Target, an ATPase: MSQTIAAIGEQALLDGFRLAGVSVFASSTDEEIRRAWTALPAHTAVVILTPRSAHALAPVMADPRSPMTVVLP

Starting nanobody, numbered sequentially along the chain: QWQLVESGGGLVQAGGSLRLSCTASGFISELIMVGWYRQTAGNEREWVAFIFREGITVYADSVKGRFTISRDNAKNTVYLQMNSLKPEDTAVYYCAAVRYRYGAAPGYWGQGTPVTVSS

Predicted starting complex, target first:
């Protein structure tokens, strides 16, 4: 029922999102990042990505069935 | 030191409109994400709408089509325009934001502004 805002990437860069109520998947390797992506709840509304995470997920982000993403600067 | 302050809450009849404002002690252009949560008594806070620095907006399904979030950097304010209000929209509304600093992304909450929608 309720939608989720999620974030994937290095914990230090995402601590503020967790405090603001975002569901943070702390991930520091490409493999961890891809696992976090596949583990996202089905009704995730938007995924916030660190630059490292966006690079690792670039092949899958073009799929129109993927959630909307926002990449941190 | 960073602070967020909400305003614009109040009592309104169903079908009416309110505009909430969120101002910050620093420049809102430094915030990579600003938005609104709401909370009813005895429940967890639920997200409502967010706007990102790039201009991307997202809305919860329950408010899509009725609420509009916007940012005015010149007035240093983020707005939530709430139209076609329903009694179910009754809640305390909180502004929340994340600032990006090199190496860190600290988060902030306001103190909340109550909104009551009477039937």
């Amino acid at each position: 029922m309720s939608q989720t805002i999620a974030a994937i990437g290095e914990q230090a860069l995402l601590d503020g999102f967790r405090l603001a109520g975002v569901s943070v998947f702390a991930s520091s390797t490409d493999e961890e990042i891809r696992r976090a992506w596949t583990a996202l709840p089905a009704h995730t509304a938007v995924v916030i990505l660190t630059p490292r995470s966006a690079h690792a997920l670039a092949p899958v982000m073009a799929d129109p069935r993927s959630p909307m993403t926002v990449v941190l600067p | 030191q960073w602070q967020l302050v909400e305003s614009g809450g109040g009592l309104v009849q169903a079908g009416g409109s309110l505009r909430l404002s969120c101002t910050a002690s620093g420049f809102i252009s430094e915030l990579i994400m600003v938005g609104w949560y709401r909370q009813t008594a005895g429940n967890e806070r639920e997200w409502v709408a967010f706007i990102f620095r790039e201009g991307i907006t997202v809305y919860a399904d329950s408010v899509k089509g009725r609420f509009t979030i916007s940012r005015d950097n010149a007035k240093n304010t983020v707005y939530l325009q709430m139209n076609s209000l329903k009694p179910e929209d009754t809640a305390v509304y909180y502004c929340a934001a994340v600032r990006y600093r090199y190496g860190a992304a600290p988060g902030y909450w306001g103190q909340g502004t109550p909104v009551t929608v009477s039937s």

All structures and binding effects described here are computed predictions, not laboratory measurements.

## Candidate 1

The binder's mutations are Ile32Thr, Tyr100Ile and Pro106Ser. Ile32 in CDR1 rests on target Phe17, Leu72 and Pro73. In CDR3, Tyr100 packs against target Pro73 and hydrogen-bonds to its backbone, while Pro106 grazes target Gly16.

The variant's predicted affinity decreases relative to the starting design. Its pose is uncertain, but losing nonpolar cover around target Pro73 is a possible cause.

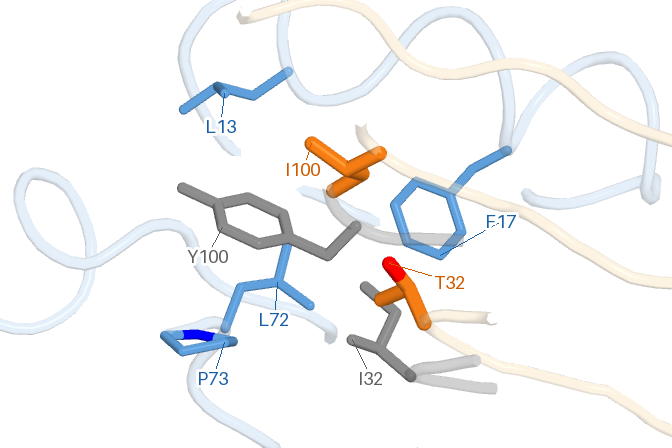
Tyr100Ile and Ile32Thr near target Phe17, Leu72 and Pro73, with old side chains gray, new ones orange and target residues blue. Each close-up shows one of several predicted models, with close polar atoms joined by dashes; only those that persist from model to model count as bonds in the text.

## Candidate 2

Met33Tyr changes a CDR1 contact with target Phe17 and Val22, and Phe50Asp a CDR2 contact with target Ile5.

This binder is predicted to bind far more weakly than the best design so far. No reliable pose emerges. Burying a charge beside isoleucine is probably costly, and tyrosine may not fit where flexible methionine does.

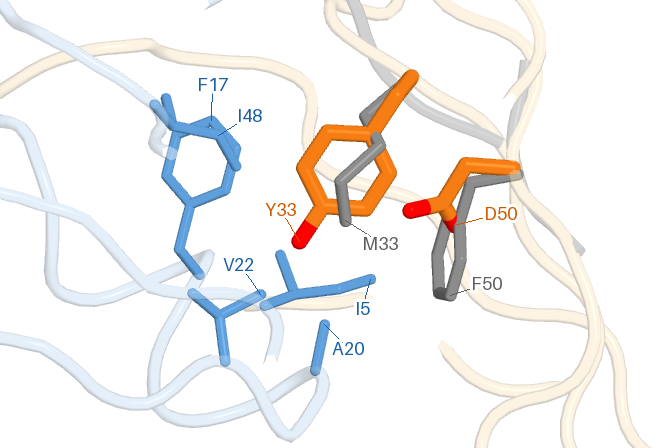
Met33Tyr and Phe50Asp, overlaid on the earlier pose, near target Ile5, Phe17 and Val22.

## Candidate 3

Phe52Asp, Glu54Tyr and Ala96Phe come together. In CDR2, Phe52 covers target strand residues Val46, Ile48 and Val70, and Glu54 brushes target Val70 and Val71. Ala96 in CDR3 just reaches target Ala20.

The computed binding verdict: worsened. The new contacts are unresolved, though aspartate seems poorly suited to this hydrophobic patch.

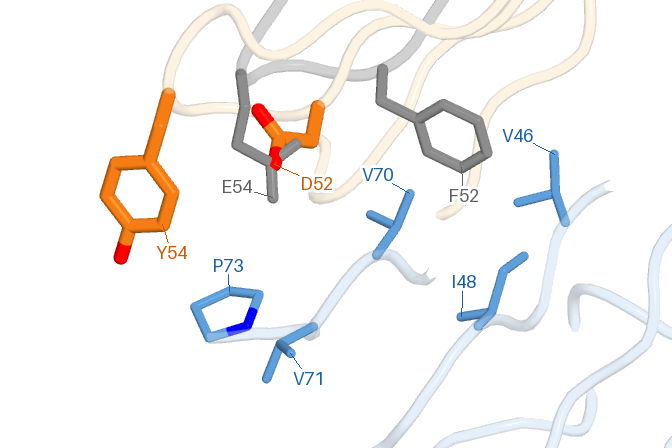
Phe52Asp and Glu54Tyr near target Val46, Ile48 and Val70.

## Candidate 4

Phe52Leu replaces the same ring, and Gly103Asp changes a CDR3 residue that skims target Ala12 and Leu13.

Binding drops, per the model, and the binder's placement is uncertain. Leucine is still hydrophobic, so the ring's shape may matter, but the added charge could equally be responsible.

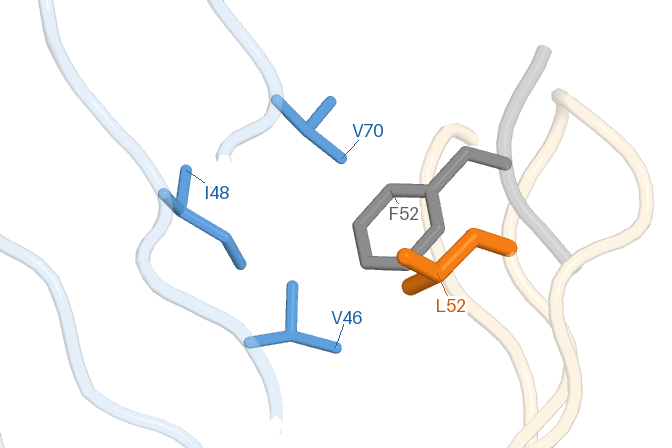
Phe52Leu near target Val46, Ile48 and Val70.

## Candidate 5

Ala105Ser and Gly107Ala lie in CDR3, facing a target helix. Ala105 touches target Phe17 and shares a backbone-to-backbone hydrogen bond with target Gly16, which binder Gly107 only grazes.

Binding-wise, the variant is predicted to be improved, and both mutations carry forward. Ser105 keeps the old contacts and adds a hydrogen bond to the target's Leu13 backbone, while Ala107 settles against target Gly16. Either gain may outweigh the loss of a hydrogen bond from binder Tyr37 to the target's Gly21 backbone.

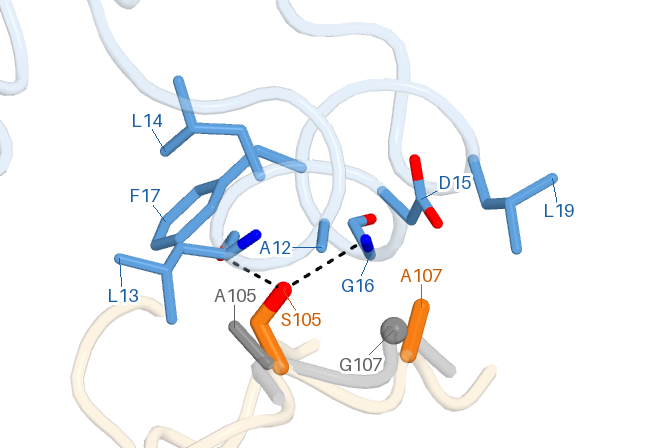
Ala105Ser and Gly107Ala near target Leu13, Gly16 and Phe17.

## Candidate 6

Gly103Ala adds a methyl group near target Ala12 and Leu13. Ser105Val replaces the serine bonded to target Leu13 and Gly16.

Predicted affinity decreases against the best design so far. Ala103 hardly reaches target Ala12. Val105 packs against target Gly16 and Phe17 and keeps the backbone-to-backbone bond, but loses the bond to Leu13, suggesting that the hydroxyl is worth more than extra bulk.

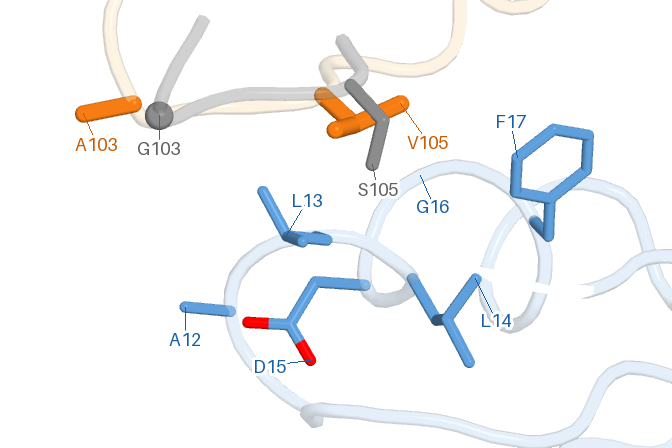
Ser105Val and Gly103Ala near target Ala12, Leu13 and Gly16.

## Candidate 7

Phe52Pro and Glu54Leu change residues lying on the target strands, where binder Glu54 now rests against target Val70. Val98Leu enlarges a CDR3 contact with target Gly16 and Phe17.

This binder is expected to bind far more weakly, and it has no dependable pose. Proline removes the aromatic surface and may also distort CDR2.

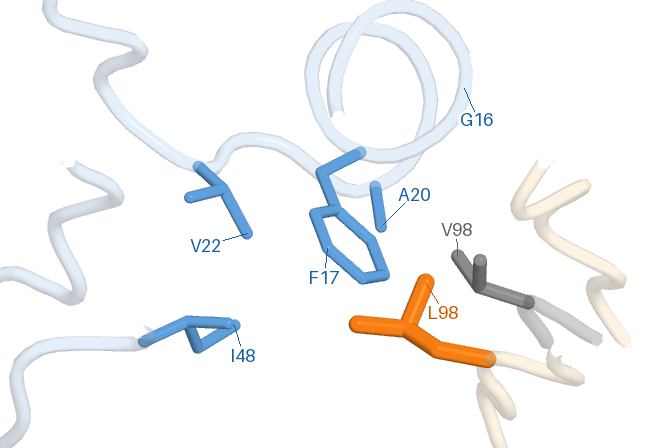
Val98Leu near target Gly16, Phe17 and Ala20.

## Candidate 8

Val98Ile and Ser105Arg enlarge two residues that meet target Gly16 and Phe17, with the serine also bonded to target Leu13.

The modelled verdict is worsened binding. Ile98 and binder Trp109 both gain packing with target Leu19. Arg105 hydrogen-bonds to the target backbone at Leu13 and Pro73 and lies along Leu13, Phe17 and Leu72. However, the bond to target Gly16 disappears and binder Met33 leaves target Val22, so the larger residues may disturb the original fit.

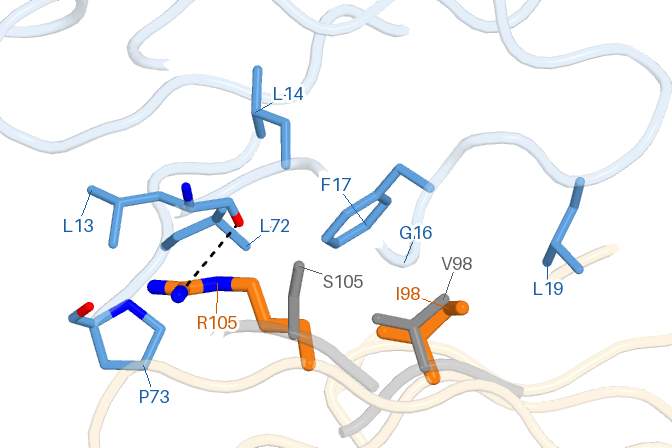
Ser105Arg and Val98Ile near target Leu13, Gly16, Leu19 and Pro73.

## Candidate 9

Phe52Val, Tyr100Asp and Ser105Gly shrink residues touching the target's strands, Pro73 and helix, respectively.

Binding drops sharply, per the model. The pose is unresolved, plausibly because two rings and a bonding hydroxyl go at once.

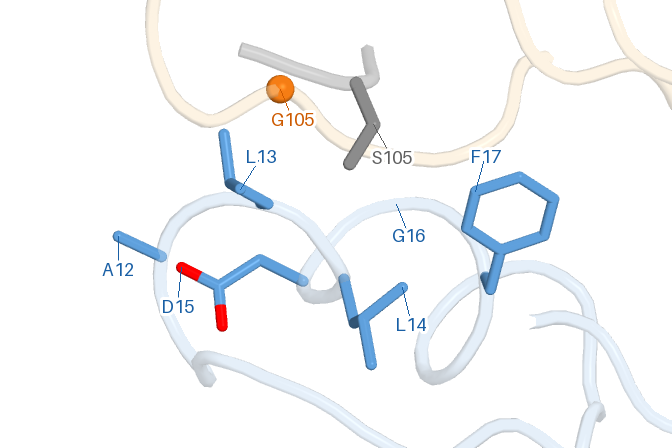
Ser105Gly, overlaid on the earlier pose, near target Leu13, Gly16 and Phe17.

## Candidate 10

Ile32Tyr changes the contact with target Phe17 and Leu72. Phe52Tyr adds a hydroxyl to the ring over target Val46, Ile48 and Val70.

Predicted binding is severely impaired, with no trustworthy placement. Crowding at binder position 32 or burial of the hydroxyl at 52 could explain it.

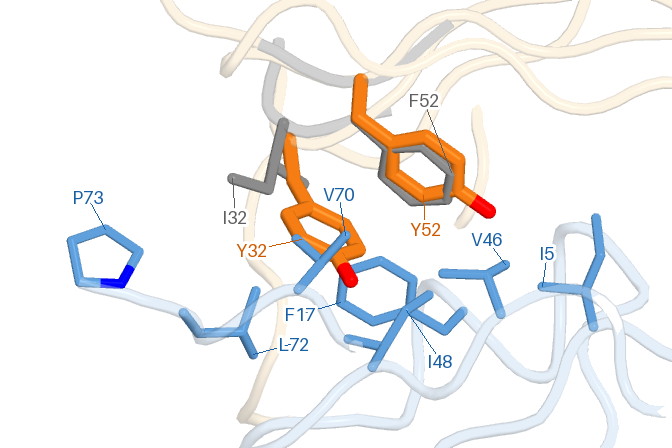
Phe52Tyr and Ile32Tyr, overlaid on the earlier pose, near target Phe17, Ile48 and Leu72.

## Candidate 11

Met33Trp, Ile56Val and Ser105Arg are combined. Met33 meets target Phe17 and Val22, Ile56 in CDR2 touches target Met68, and Ser105 bonds to the target helix.

The variant's predicted affinity decreases greatly. Its contacts cannot be assigned, but tryptophan and arginine may overcrowd the space around target Phe17.

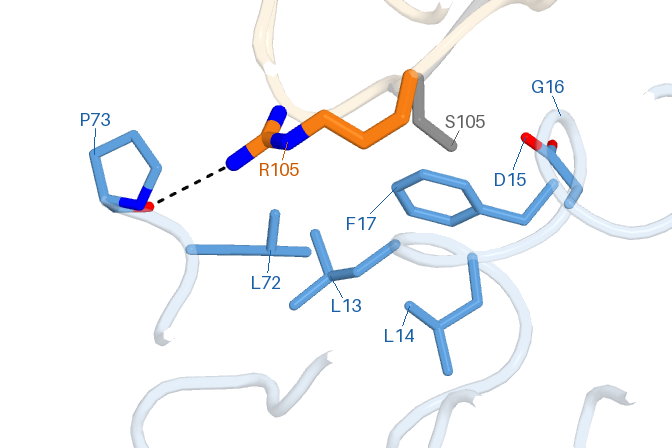
Ser105Arg near target Leu13, Phe17 and Pro73.

## Candidate 12

Ile56Thr, Val98Thr and Tyr100Ile alter the contacts with target Met68, the Gly16–Phe17 pair and Pro73, respectively.

This binder is predicted to bind far more weakly than the best design so far, and its pose is uncertain. A polar group beside target Phe17, or the missing tyrosine ring, may be responsible.

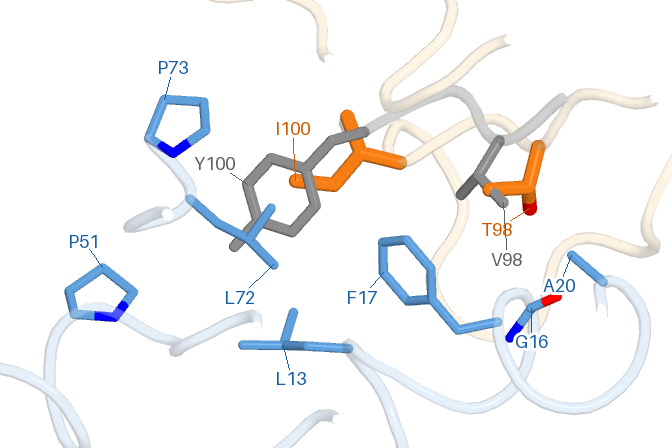
Val98Thr and Tyr100Ile near target Gly16, Phe17 and Pro73.

## Candidate 13

Arg53Ile changes a CDR2 residue that brushes target Pro73, and Gly103Met changes the glycine skimming target Ala12 and Leu13.

The computed binding verdict: about steady, and neither mutation is kept. Ile53 makes no lasting contact and Met103 only grazes the same pair, so both positions appear peripheral.

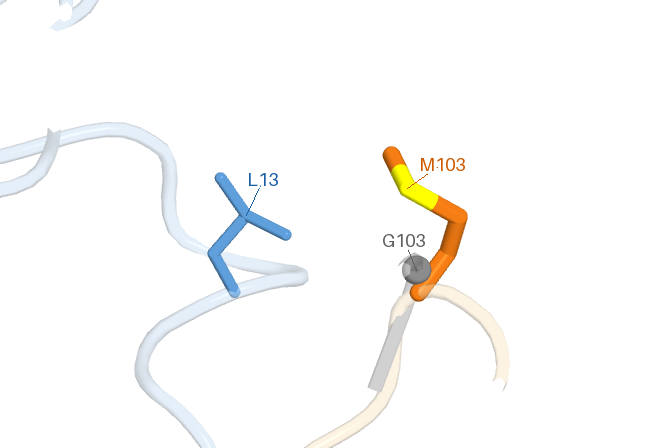
Gly103Met near target Leu13.

## Candidate 14

Glu54Asp shortens a side chain resting on target Val70. Ser105Arg and Ala107Leu enlarge two residues that meet the target helix at Gly16.

Modelled binding drops steeply, and no clear pose emerges. CDR3 probably sits too close to the helix to accommodate both large side chains.

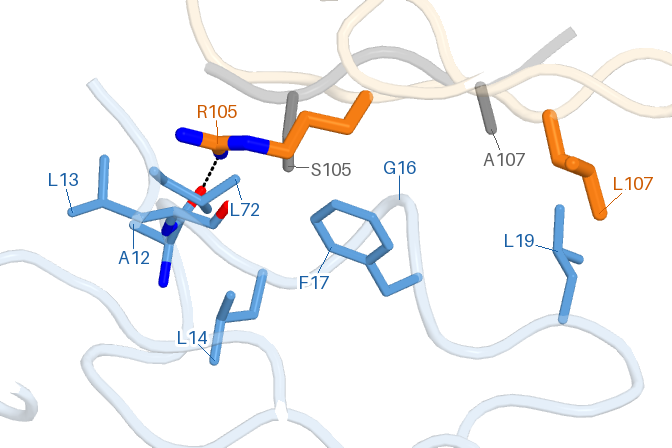
Ser105Arg and Ala107Leu near target Leu13, Gly16 and Leu19.

## Candidate 15

Ile32Arg puts a charge in place of the contact with target Phe17 and Leu72. Tyr100Val replaces the ring on target Pro73.

Binding-wise, the variant is predicted to be impaired. Arg32 packs only against target Pro73, and Val100 has no stable partner. Binder Ile56 and Ser105 also lose their packing with target Met68 and Phe17, respectively. Reduced hydrophobic contact is the likely cause.

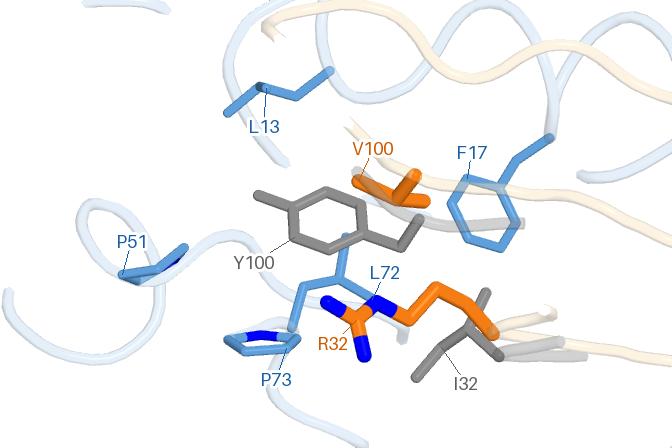
Ile32Arg and Tyr100Val near target Phe17, Leu72 and Pro73.

## Candidate 16

Ile32Val trims the residue against target Phe17 and Leu72, and Glu54Gly removes the side chain on target Val70.

Predicted affinity increases, and both mutations carry forward. Val32 keeps both partners. Gly54 makes no steady contact, while binder Ile56 now reaches target Val70. Valine seems sufficient for its patch, and glycine may let CDR2 settle differently, though the effects cannot be separated.

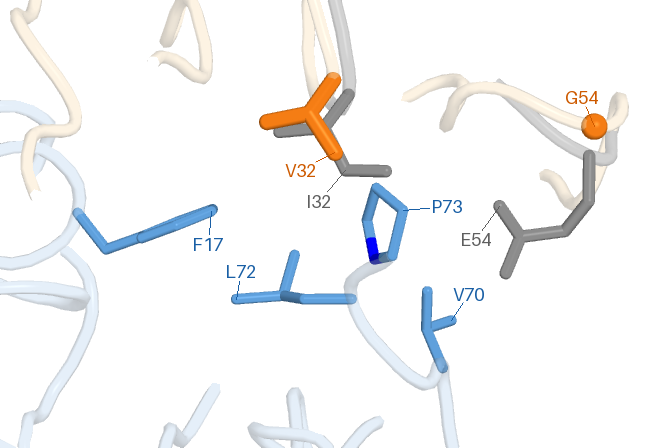
Ile32Val and Glu54Gly near target Phe17, Val70 and Leu72.

## Candidate 17

The mutations are Arg53Ser, Ile56Thr and Pro106Ser. Arg53 grazes target Pro73, Ile56 lies against target Met68 and Val70, and Pro106 brushes target Gly16.

This binder is predicted to bind far more strongly than the best design so far, and all three are kept. Their own contacts do not explain the gain: Ser53 has no steady partner, Thr56 retains only target Val70, and Ser106 still just brushes target Gly16. Elsewhere, binder Tyr100 gains target Leu13 and binder Ala107 gains target Ala20, so replacing proline may let CDR3 fit the helix more closely.

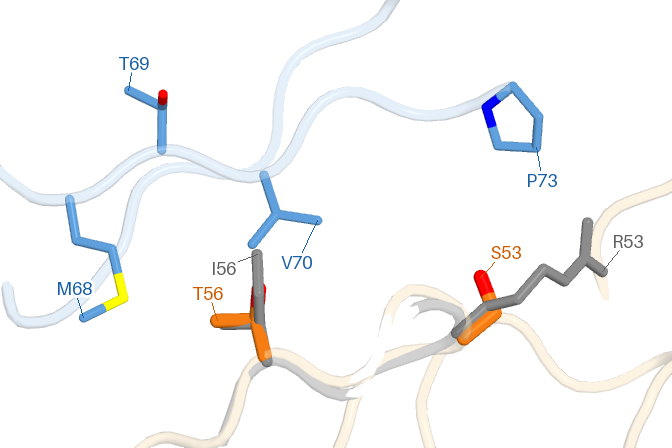
Ile56Thr and Arg53Ser near target Met68, Val70 and Pro73.

## The resulting design

The overall best carries Ile32Val, Arg53Ser, Glu54Gly, Ile56Thr, Ala105Ser, Pro106Ser and Gly107Ala. It has a confidently modelled interface and is predicted to bind far better than the start.

Final sequence: QWQLVESGGGLVQAGGSLRLSCTASGFISELVMVGWYRQTAGNEREWVAFIFSGGTTVYADSVKGRFTISRDNAKNTVYLQMNSLKPEDTAVYYCAAVRYRYGASSAYWGQGTPVTVSS

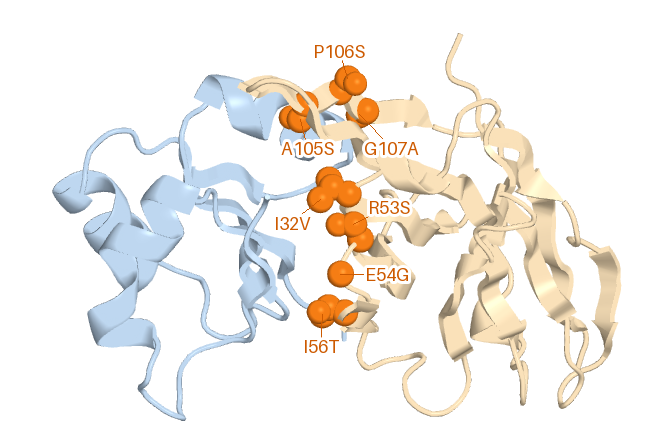
The final complex, with the target pale blue, the binder pale orange and side chains that differ from the start as orange spheres.

## What the target wants

The predictions favor hydrophobic cover on the target's strands: binder Trp47 and Phe50 on Ile5, Phe52 on Ile48 and Val70, and Val58 on Val46. Around target Phe17, they favor moderate nonpolar side chains such as binder Val32, Met33 and Val98, with the Tyr100 ring spanning target Leu13, Leu72 and Pro73.

Along the target helix, they favor small binder residues, namely a hydrogen-bonding serine at 105 and alanine at 107. Framework Tyr37, Trp47 and Trp109, never varied here, bond to the target backbone at Ala20, Gln3 and Leu19, respectively. Small or polar residues suit binder positions 53, 54, 56 and 106, although Ile56Thr and Pro106Ser also appear in losing combinations.

Every candidate combines mutations, so individual preferences remain inferences. With that limit, the predictions argue against replacing binder Phe52 or Tyr100, placing polar or charged groups at 32, 50 or 98, and adding bulk at 33, 98, 105 or 107.